# Nanobody design against a contact-dependent growth inhibition immunity protein

Target, a contact-dependent growth inhibition system immunity protein from Burkholderiales: MLDFWGGSVMGVHRILRCLFSACLNQDFDLIFGTADDAIRAFFDHGSRDEVLAAIEEIRAIVNMNLQESEAQKLILEDLGSCYYYPADWPSAALWLNHVVGLLGG

Starting binder, a 118-residue nanobody (VHH): QVQLVETGGGLVQPGGSLKLSCAASGSTFRFGRMGWYRQAPGKQRELVATMSSPGYTESEDSVKGRFTISRDNAKNTVYLQMNSLKPEDTAVYYCNAIRGSSRGEQYWGQGTQVTVSS

In silico complex, binder last:
């Protein structure tokens, strides 16, 4: 079974890691224009199952109620987003809920 | 070759108004948070007002109610409407912008002088 990026579906936050590291890569703004446009590209080109799994993974993170420093480490280091959301958003939770909206959730 | 260019500074009497503009050029990407800092002679650069691309703002208490920040995301441009200007607002005003990628790479303009004097 392959995800949108051809990787294994086994692992913690697997779909979201693929989404953030691939679509929000270091050149995402040159490729897509904005982070929102990168997320929209995932919505448009990902399978329905991948999009739904990404939404569920995001909601699980929001429900952990992480301290902001913990959320930044998870998103920017562990999940590999090169989009620096703190520049735009007061909290990870606000940004992540925005991403769910872009994915149709 | 990314450049932030401030315009709109000048000399104005107390109680007057100015509108600062800062436009990015040479960029093929859009900025996240943009805004204004100021530095008076002999003082450290201090926050005036910033606005994120979704519209979240932050401003210094001493300018609240007098200064209004706005932006045009499509043009990578941020504005500062300054009303009820006071002599203590005299400073060089610097544009700041943060790139959304590259872990928040920051860019600064060269500054525009605002002088509030009788």
């Amino acid at each position: 079974m392959l995800d949108f990026w051809g990787g294994s579906v086994m692992g913690v936050h697997r779909i979201l890691r693929c989404l953030f590291s691939a679509c929000l890569n270091q050149d995402f703004d040159l490729i897509f224009g904005t982070a929102d446009d990168a997320i929209r590209a995932f919505f448009d080109h990902g399978s329905r199952d991948e999009v739904l799994a990404a939404i569920e993974e995001i909601r699980a993170i929001v429900n952990m109620n992480l301290q902001e420093s913990e959320a930044q480490k998870l998103i920017l280091e562990d999940l590999g987003s090169c989009y620096y959301y703190p520049a735009d958003w007061p909290s990870a939770a606000l940004w992540l809920n925005h991403v769910v909206g872009l994915l149709g959730g | 070759q990314v450049q932030l260019v401030e315009t709109g500074g000048g000399l104005v009497q107390p109680g007057g108004s100015l509108k600062l503009s800062c436009a990015a050029s040479g960029s093929t990407f859009r900025f996240g948070r943009m805004g204004w800092y100021r530095q008076a002679p002999g003082k450290q650069r201090e926050l005036v007002a910033t606005m994120s691309s979704p519209g979240y703002t932050e401003s210094e208490d001493s300018v609240k109610g007098r200064f209004t920040i706005s932006r045009d995301n499509a043009k990578n441009t941020v504005y500062l409407q300054m009303n009820s200007l006071k002599p203590e607002d005299t400073a060089v005003y610097y544009c700041n912008a943060i790139r959304g990628s590259s872990r928040g790479e920051q860019y600064w303009g060269q500054g525009t002088q605002v002088t509030v004097s009788s």

The site on the target combined an acidic stretch from Gln26 to Leu30 with a largely aromatic one from Cys82 to Pro90, both partly loop and partly helix. The binder's CDR1 reached the target's Asp29 and Ala87, its CDR2 lay against Asp88, Trp89 and Pro90, and its CDR3 met Phe28, Asp29, Tyr84 and Ala87. Residues are numbered sequentially along each chain, without an antibody numbering scheme.

Every structure and outcome here was computed, and none rests on a binding measurement. Each round started from the best design so far and was compared with it.

## 1. R99L

R99L, in CDR3, ranked worse and was dropped. The binder's Arg99 had formed a salt bridge with the target's Asp29, which leucine cannot do. The variant could not be placed reliably on the target, so the lost charge pairing is a likely explanation only.

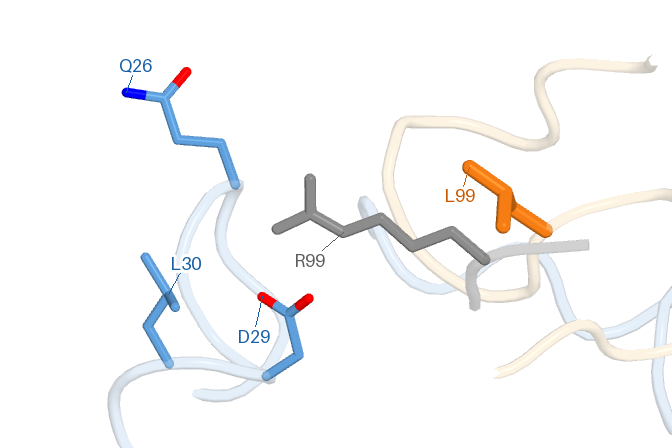
R99L near the target's Gln26, Asp29 and Leu30, with the old side chain in gray, the new one in orange and target residues in blue. Only one of the repeated predictions is pictured each time, with dashes for its possible hydrogen bonds; the text counts only contacts that most of the models share.

## 2. S102L

S102L, in CDR3, came out ahead in the prediction and was kept. Serine had only grazed the target's Cys82, and leucine brushed both Cys82 and Gln26. A larger nonpolar side chain may cover this surface better, but such faint contacts explain little.

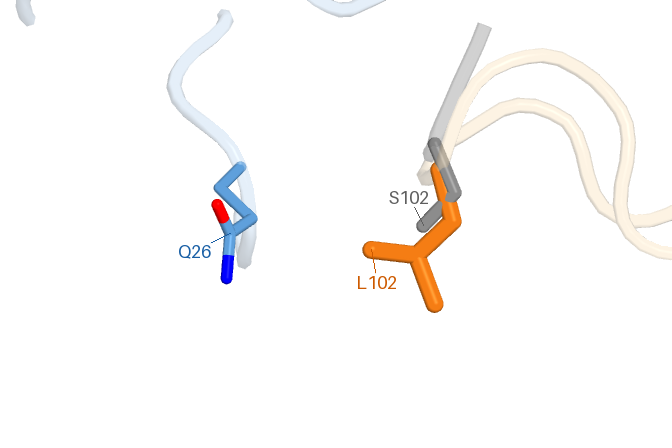
S102L beside the target's Gln26.

## 3. S101R

S101R, in CDR3, ranked far better and was carried forward with Leu102. Serine had hydrogen-bonded to the backbone of the target's Gln26 and rested against Phe28. Arginine kept that bond and traded the Phe28 contact for a salt bridge with Asp27. Its long, positive side chain probably suited this acidic stretch.

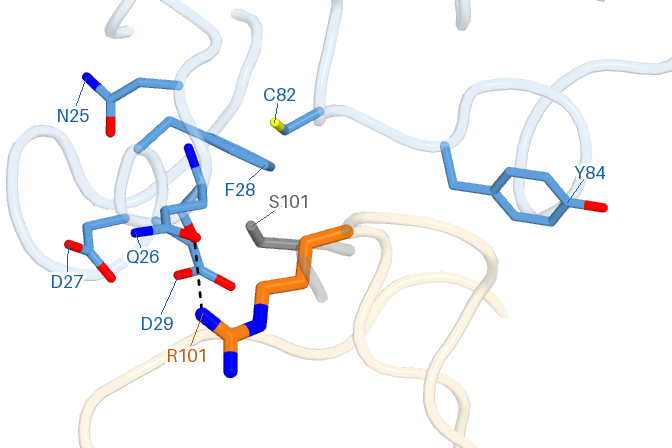
S101R among the target's Gln26, Asp27, Phe28 and Asp29.

## 4. P54T

The calculation disfavored P54T, in CDR2, so proline stayed. Its ring had lain against the target's Asp88 and Trp89. Threonine still touched Trp89 and hydrogen-bonded to the Asp88 backbone, but the binder's Arg33 lost its bond to Asp88 and switched to a backbone-to-backbone bond with Ala87. Proline's rigidity may have helped hold this region in shape.

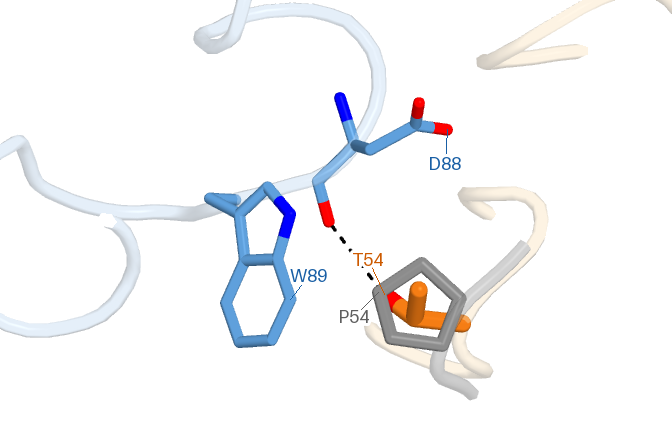
P54T with the target's Asp88 and Trp89.

## 5. Y56F

Y56F, in CDR2, ranked about the same and was not adopted in this round. Both rings sat against the target's Trp89 and Pro90, suggesting that the tyrosine hydroxyl added little to this nonpolar contact.

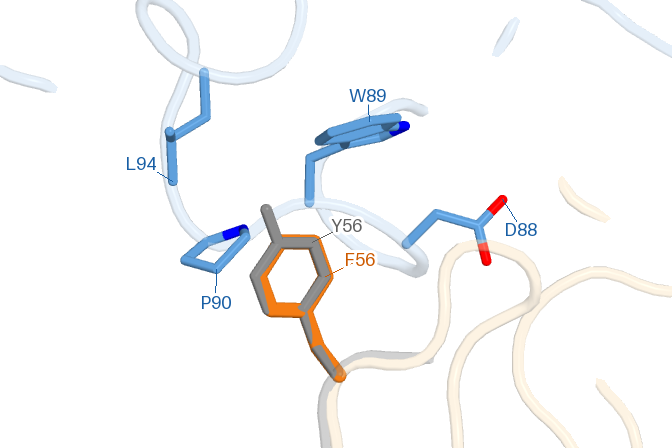
Y56F next to the target's Trp89 and Pro90.

## 6. R101H

R101H was predicted to destabilize the complex and was discarded. Histidine kept the hydrogen bond to the target's Gln26 backbone and leaned on Phe28, much as serine had, but lost the Asp27 salt bridge. Since histidine is shorter and mostly uncharged at neutral pH, this supported a role for arginine's reach and charge.

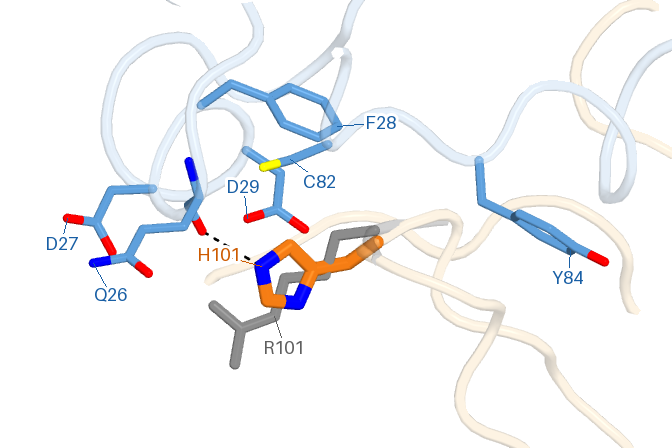
R101H near the target's Gln26, Asp27 and Phe28.

## 7. L102H

L102H left the ranking essentially unchanged, and leucine remained. In the best design so far, Leu102 now lay against the target's Cys82 and shared a backbone-to-backbone hydrogen bond with it. Histidine kept the bond without the packing, so the position did not seem to require a strongly nonpolar side chain.

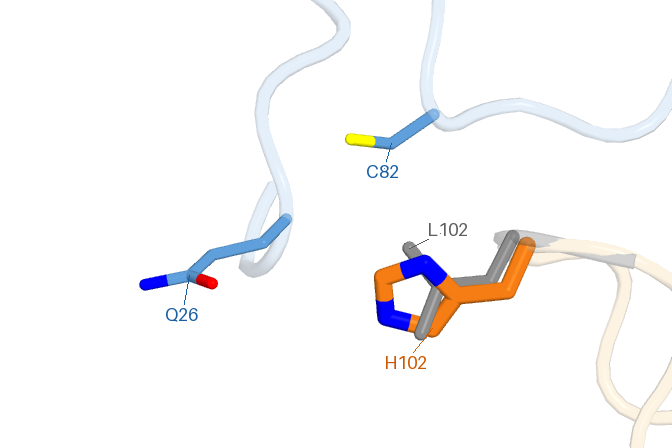
L102H with the target's Gln26 and Cys82.

## 8. R30I

R30I, in CDR1, came out level in the prediction and was not kept. Arginine and isoleucine both rested against the target's Thr34. With no salt bridge to lose, the positive charge appeared dispensable here.

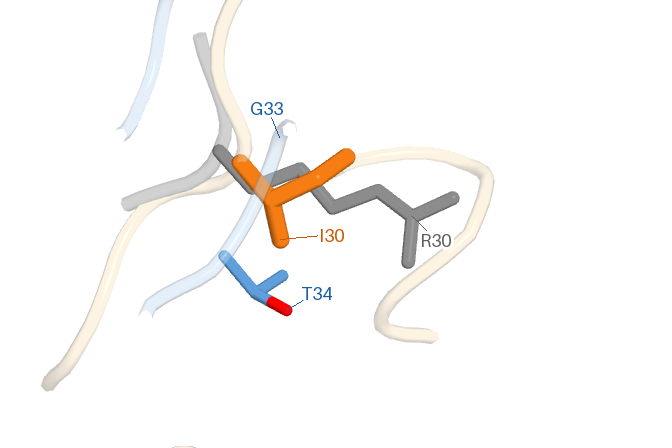
R30I beside the target's Gly33 and Thr34.

## 9. R103F

R103F, in CDR3, came out behind in the prediction and was set aside. Arginine had made glancing contact with the target's Leu76, Glu77 and Tyr84, whereas phenylalanine only skimmed Tyr84. These marginal contacts did not clearly account for the result.

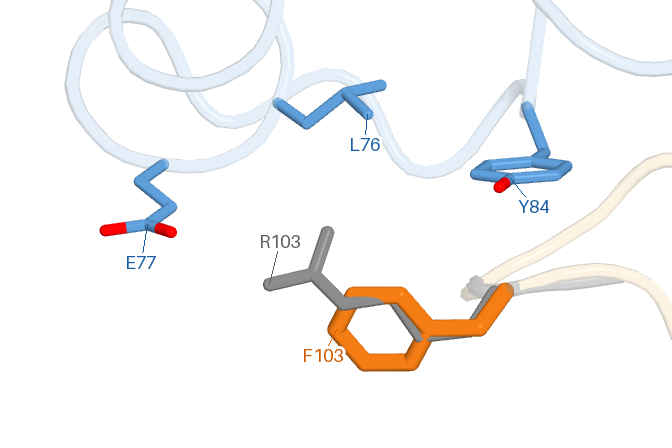
R103F near the target's Leu76, Glu77 and Tyr84.

## 10. R101Q and L102I

Together, R101Q and L102I ranked far worse, and neither was kept. Gln101 retained the bond to the target's Gln26 backbone, touched Phe28 and hydrogen-bonded to Asp29, but lost the Asp27 salt bridge. Ile102 kept the Cys82 contacts and also reached Leu76 and Tyr84.

Elsewhere in the binder, Arg30 gained a backbone bond with the target's Gly33 and Arg99 settled against Asp29, while Phe29 lost touch with Leu30 and Arg33 lost its bond to Asp88. The missing salt bridge fitted the pattern of round 6, although the two changes could not be separated.

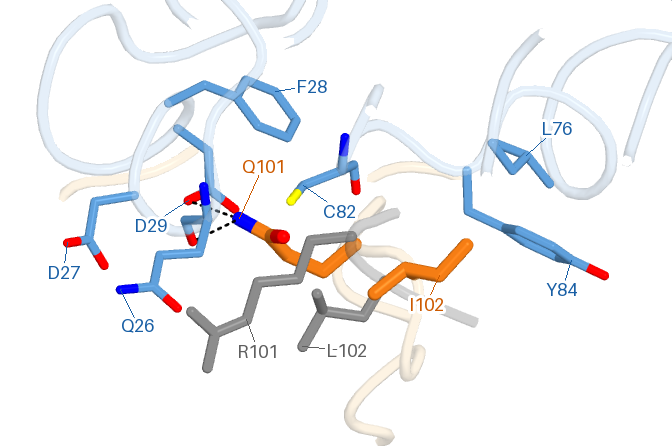
R101Q and L102I with the target's Gln26, Asp27, Asp29, Leu76, Cys82 and Tyr84.

## 11. R99G and L102G

R99G with L102G was strongly disfavored by the calculation, and both were dropped. Gly99 gave up the salt bridge with the target's Asp29 and only brushed Tyr84 and Ala87. Gly102 kept the backbone bond with Cys82 but lost the packing.

The binder's Arg101 gained contact with the target's Phe28 and Asp29, while the binder's Phe29 and Arg33 were disturbed, losing Leu30 and Asp88 respectively. Lost charge, lost packing and a more flexible CDR3 could all have contributed.

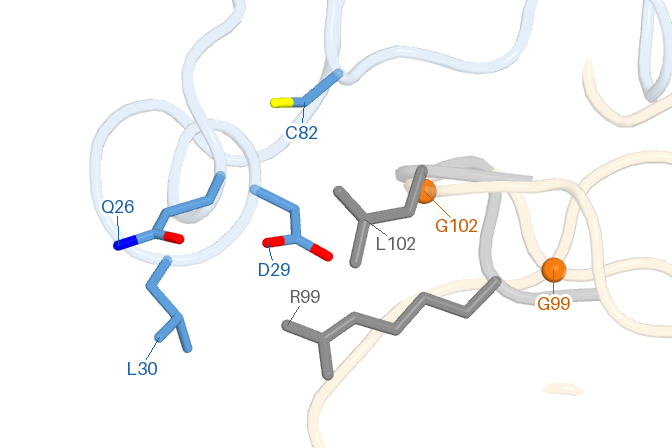
R99G and L102G near the target's Gln26, Asp29, Leu30 and Cys82.

## 12. G100R

G100R, in CDR3, was predicted to destabilize the complex greatly and was discarded. Glycine had made a backbone-to-backbone hydrogen bond with the target's Tyr84, and the arginine variant gave no trustworthy binding geometry. With the two backbones so close, there was probably too little room for a long side chain.

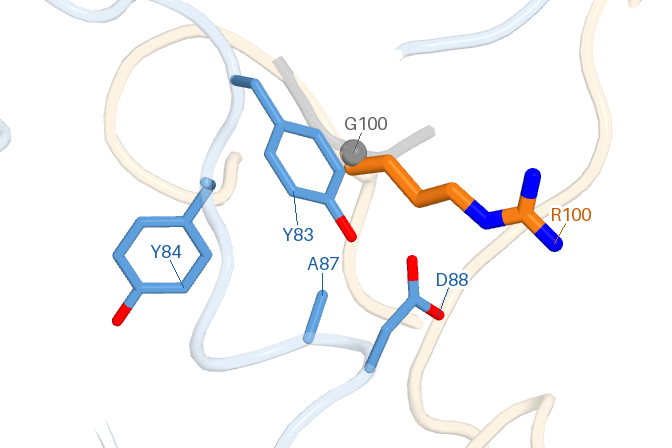
G100R among the target's Tyr83, Tyr84, Ala87 and Asp88.

## 13. Y56F and G100S

Y56F with G100S was favored by the calculation, and both joined the best design so far. Phe56 lay against the target's Trp89 and Pro90 as tyrosine had. Ser100 preserved the backbone bond with Tyr84, nestled against Tyr83 and hydrogen-bonded to Asp88, while the binder's Ser53 lost its bonds to that aspartate.

Because Y56F alone had been neutral, G100S was the likely source of the gain. Serine appeared small enough to fit while offering a hydroxyl to the carboxylate.

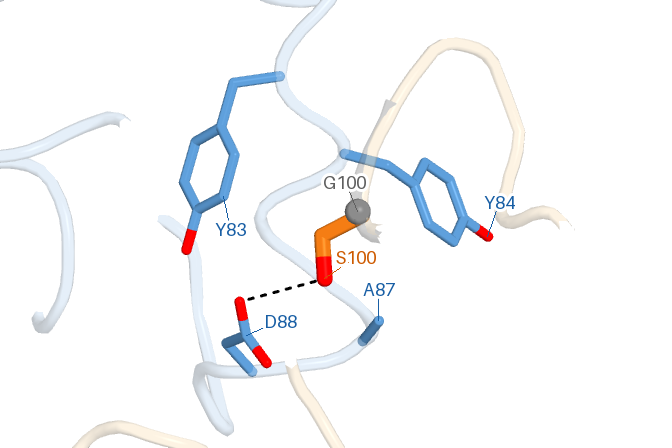
G100S with the target's Tyr83, Tyr84, Ala87 and Asp88.

## 14. S100R

S100R came out far behind in the prediction, so serine stayed. Ser100 had engaged the target's Tyr83, Tyr84 and Asp88, but arginine again left the binder's placement uncertain. Crowding was the likely cause, outweighing any attraction to Asp88.

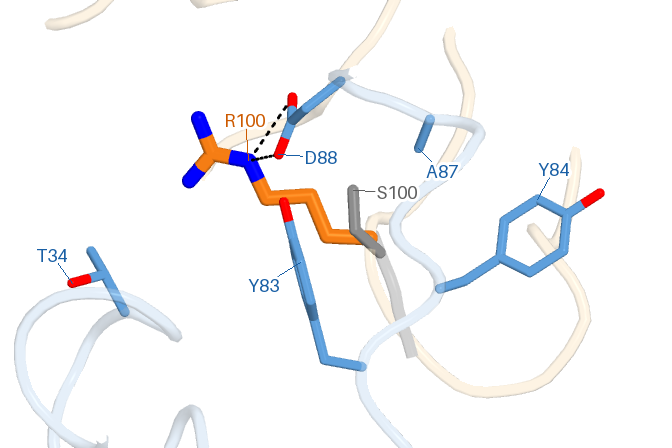
S100R near the target's Tyr83, Tyr84, Ala87 and Asp88.

## 15. R103Y

The calculation showed no real preference for or against R103Y, and arginine was retained. Arginine had just reached the target's Glu77 and Tyr84, whereas tyrosine sat more fully against Tyr84. Its hydroxyl may have made it more tolerable than phenylalanine, though the two were tested in different backgrounds.

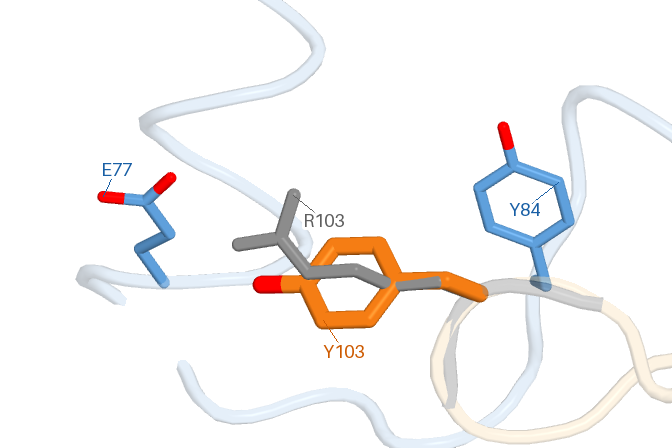
R103Y with the target's Glu77 and Tyr84.

## 16. R30K

R30K ranked on a par with the best design so far and was not adopted. Arginine had grazed the target's Gly33 and Thr34, and lysine rested against Thr34. As with isoleucine, the choice of side chain seemed to matter little.

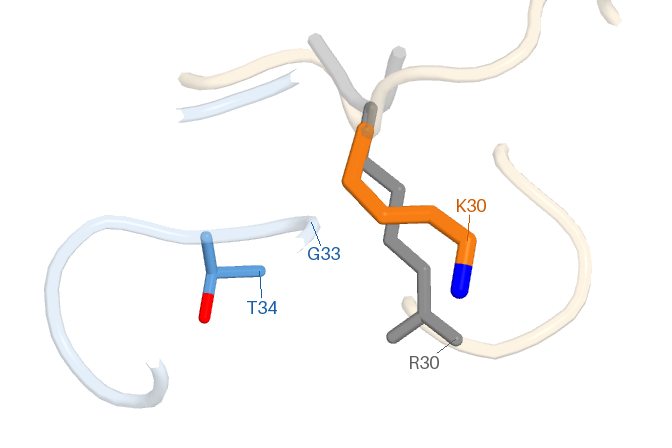
R30K beside the target's Gly33 and Thr34.

## The final design

The best design overall came from round 13 and carried Y56F, G100S, S101R and S102L. It ranked far better than the start, and its interface was predicted with confidence.

Final sequence: QVQLVETGGGLVQPGGSLKLSCAASGSTFRFGRMGWYRQAPGKQRELVATMSSPGFTESEDSVKGRFTISRDNAKNTVYLQMNSLKPEDTAVYYCNAIRSRLRGEQYWGQGTQVTVSS

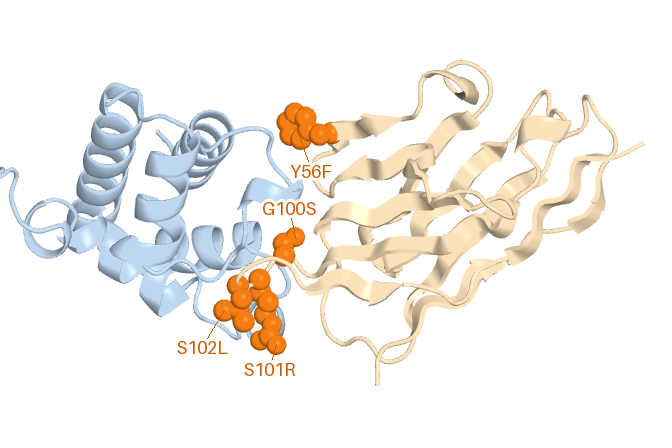
The whole final complex, with the target in pale blue, the binder in pale orange and the side chains that differ from the start as orange spheres.

## What this target wants from a binder

The predictions favored a CDR3 that pairs with the target's acidic stretch while running close to its Cys82 to Tyr84 backbone. Arginine was preferred at binder positions 99 and 101, facing Asp29 and Asp27, and every variant that gave up either salt bridge ranked worse. Position 100 needed a small residue, with serine favored for its apparent fit against Tyr83 and its bond to Asp88. At 102, beside Cys82, leucine was preferred to serine and histidine did about as well.

In CDR2, the calculation favored proline over threonine at 54 and accepted either tyrosine or phenylalanine at 56, against the target's Trp89 and Pro90. The binder's Phe29, Arg33 and Ser52 also carried the modelled interface but were never varied. Position 30 was tolerant, and 103 accepted arginine or tyrosine.

The predictions argued against removing the charge at 99 or 101, placing a long side chain such as arginine at 100, and using phenylalanine at 103. Positive charge appeared to help where it had both room and an aspartate to pair with.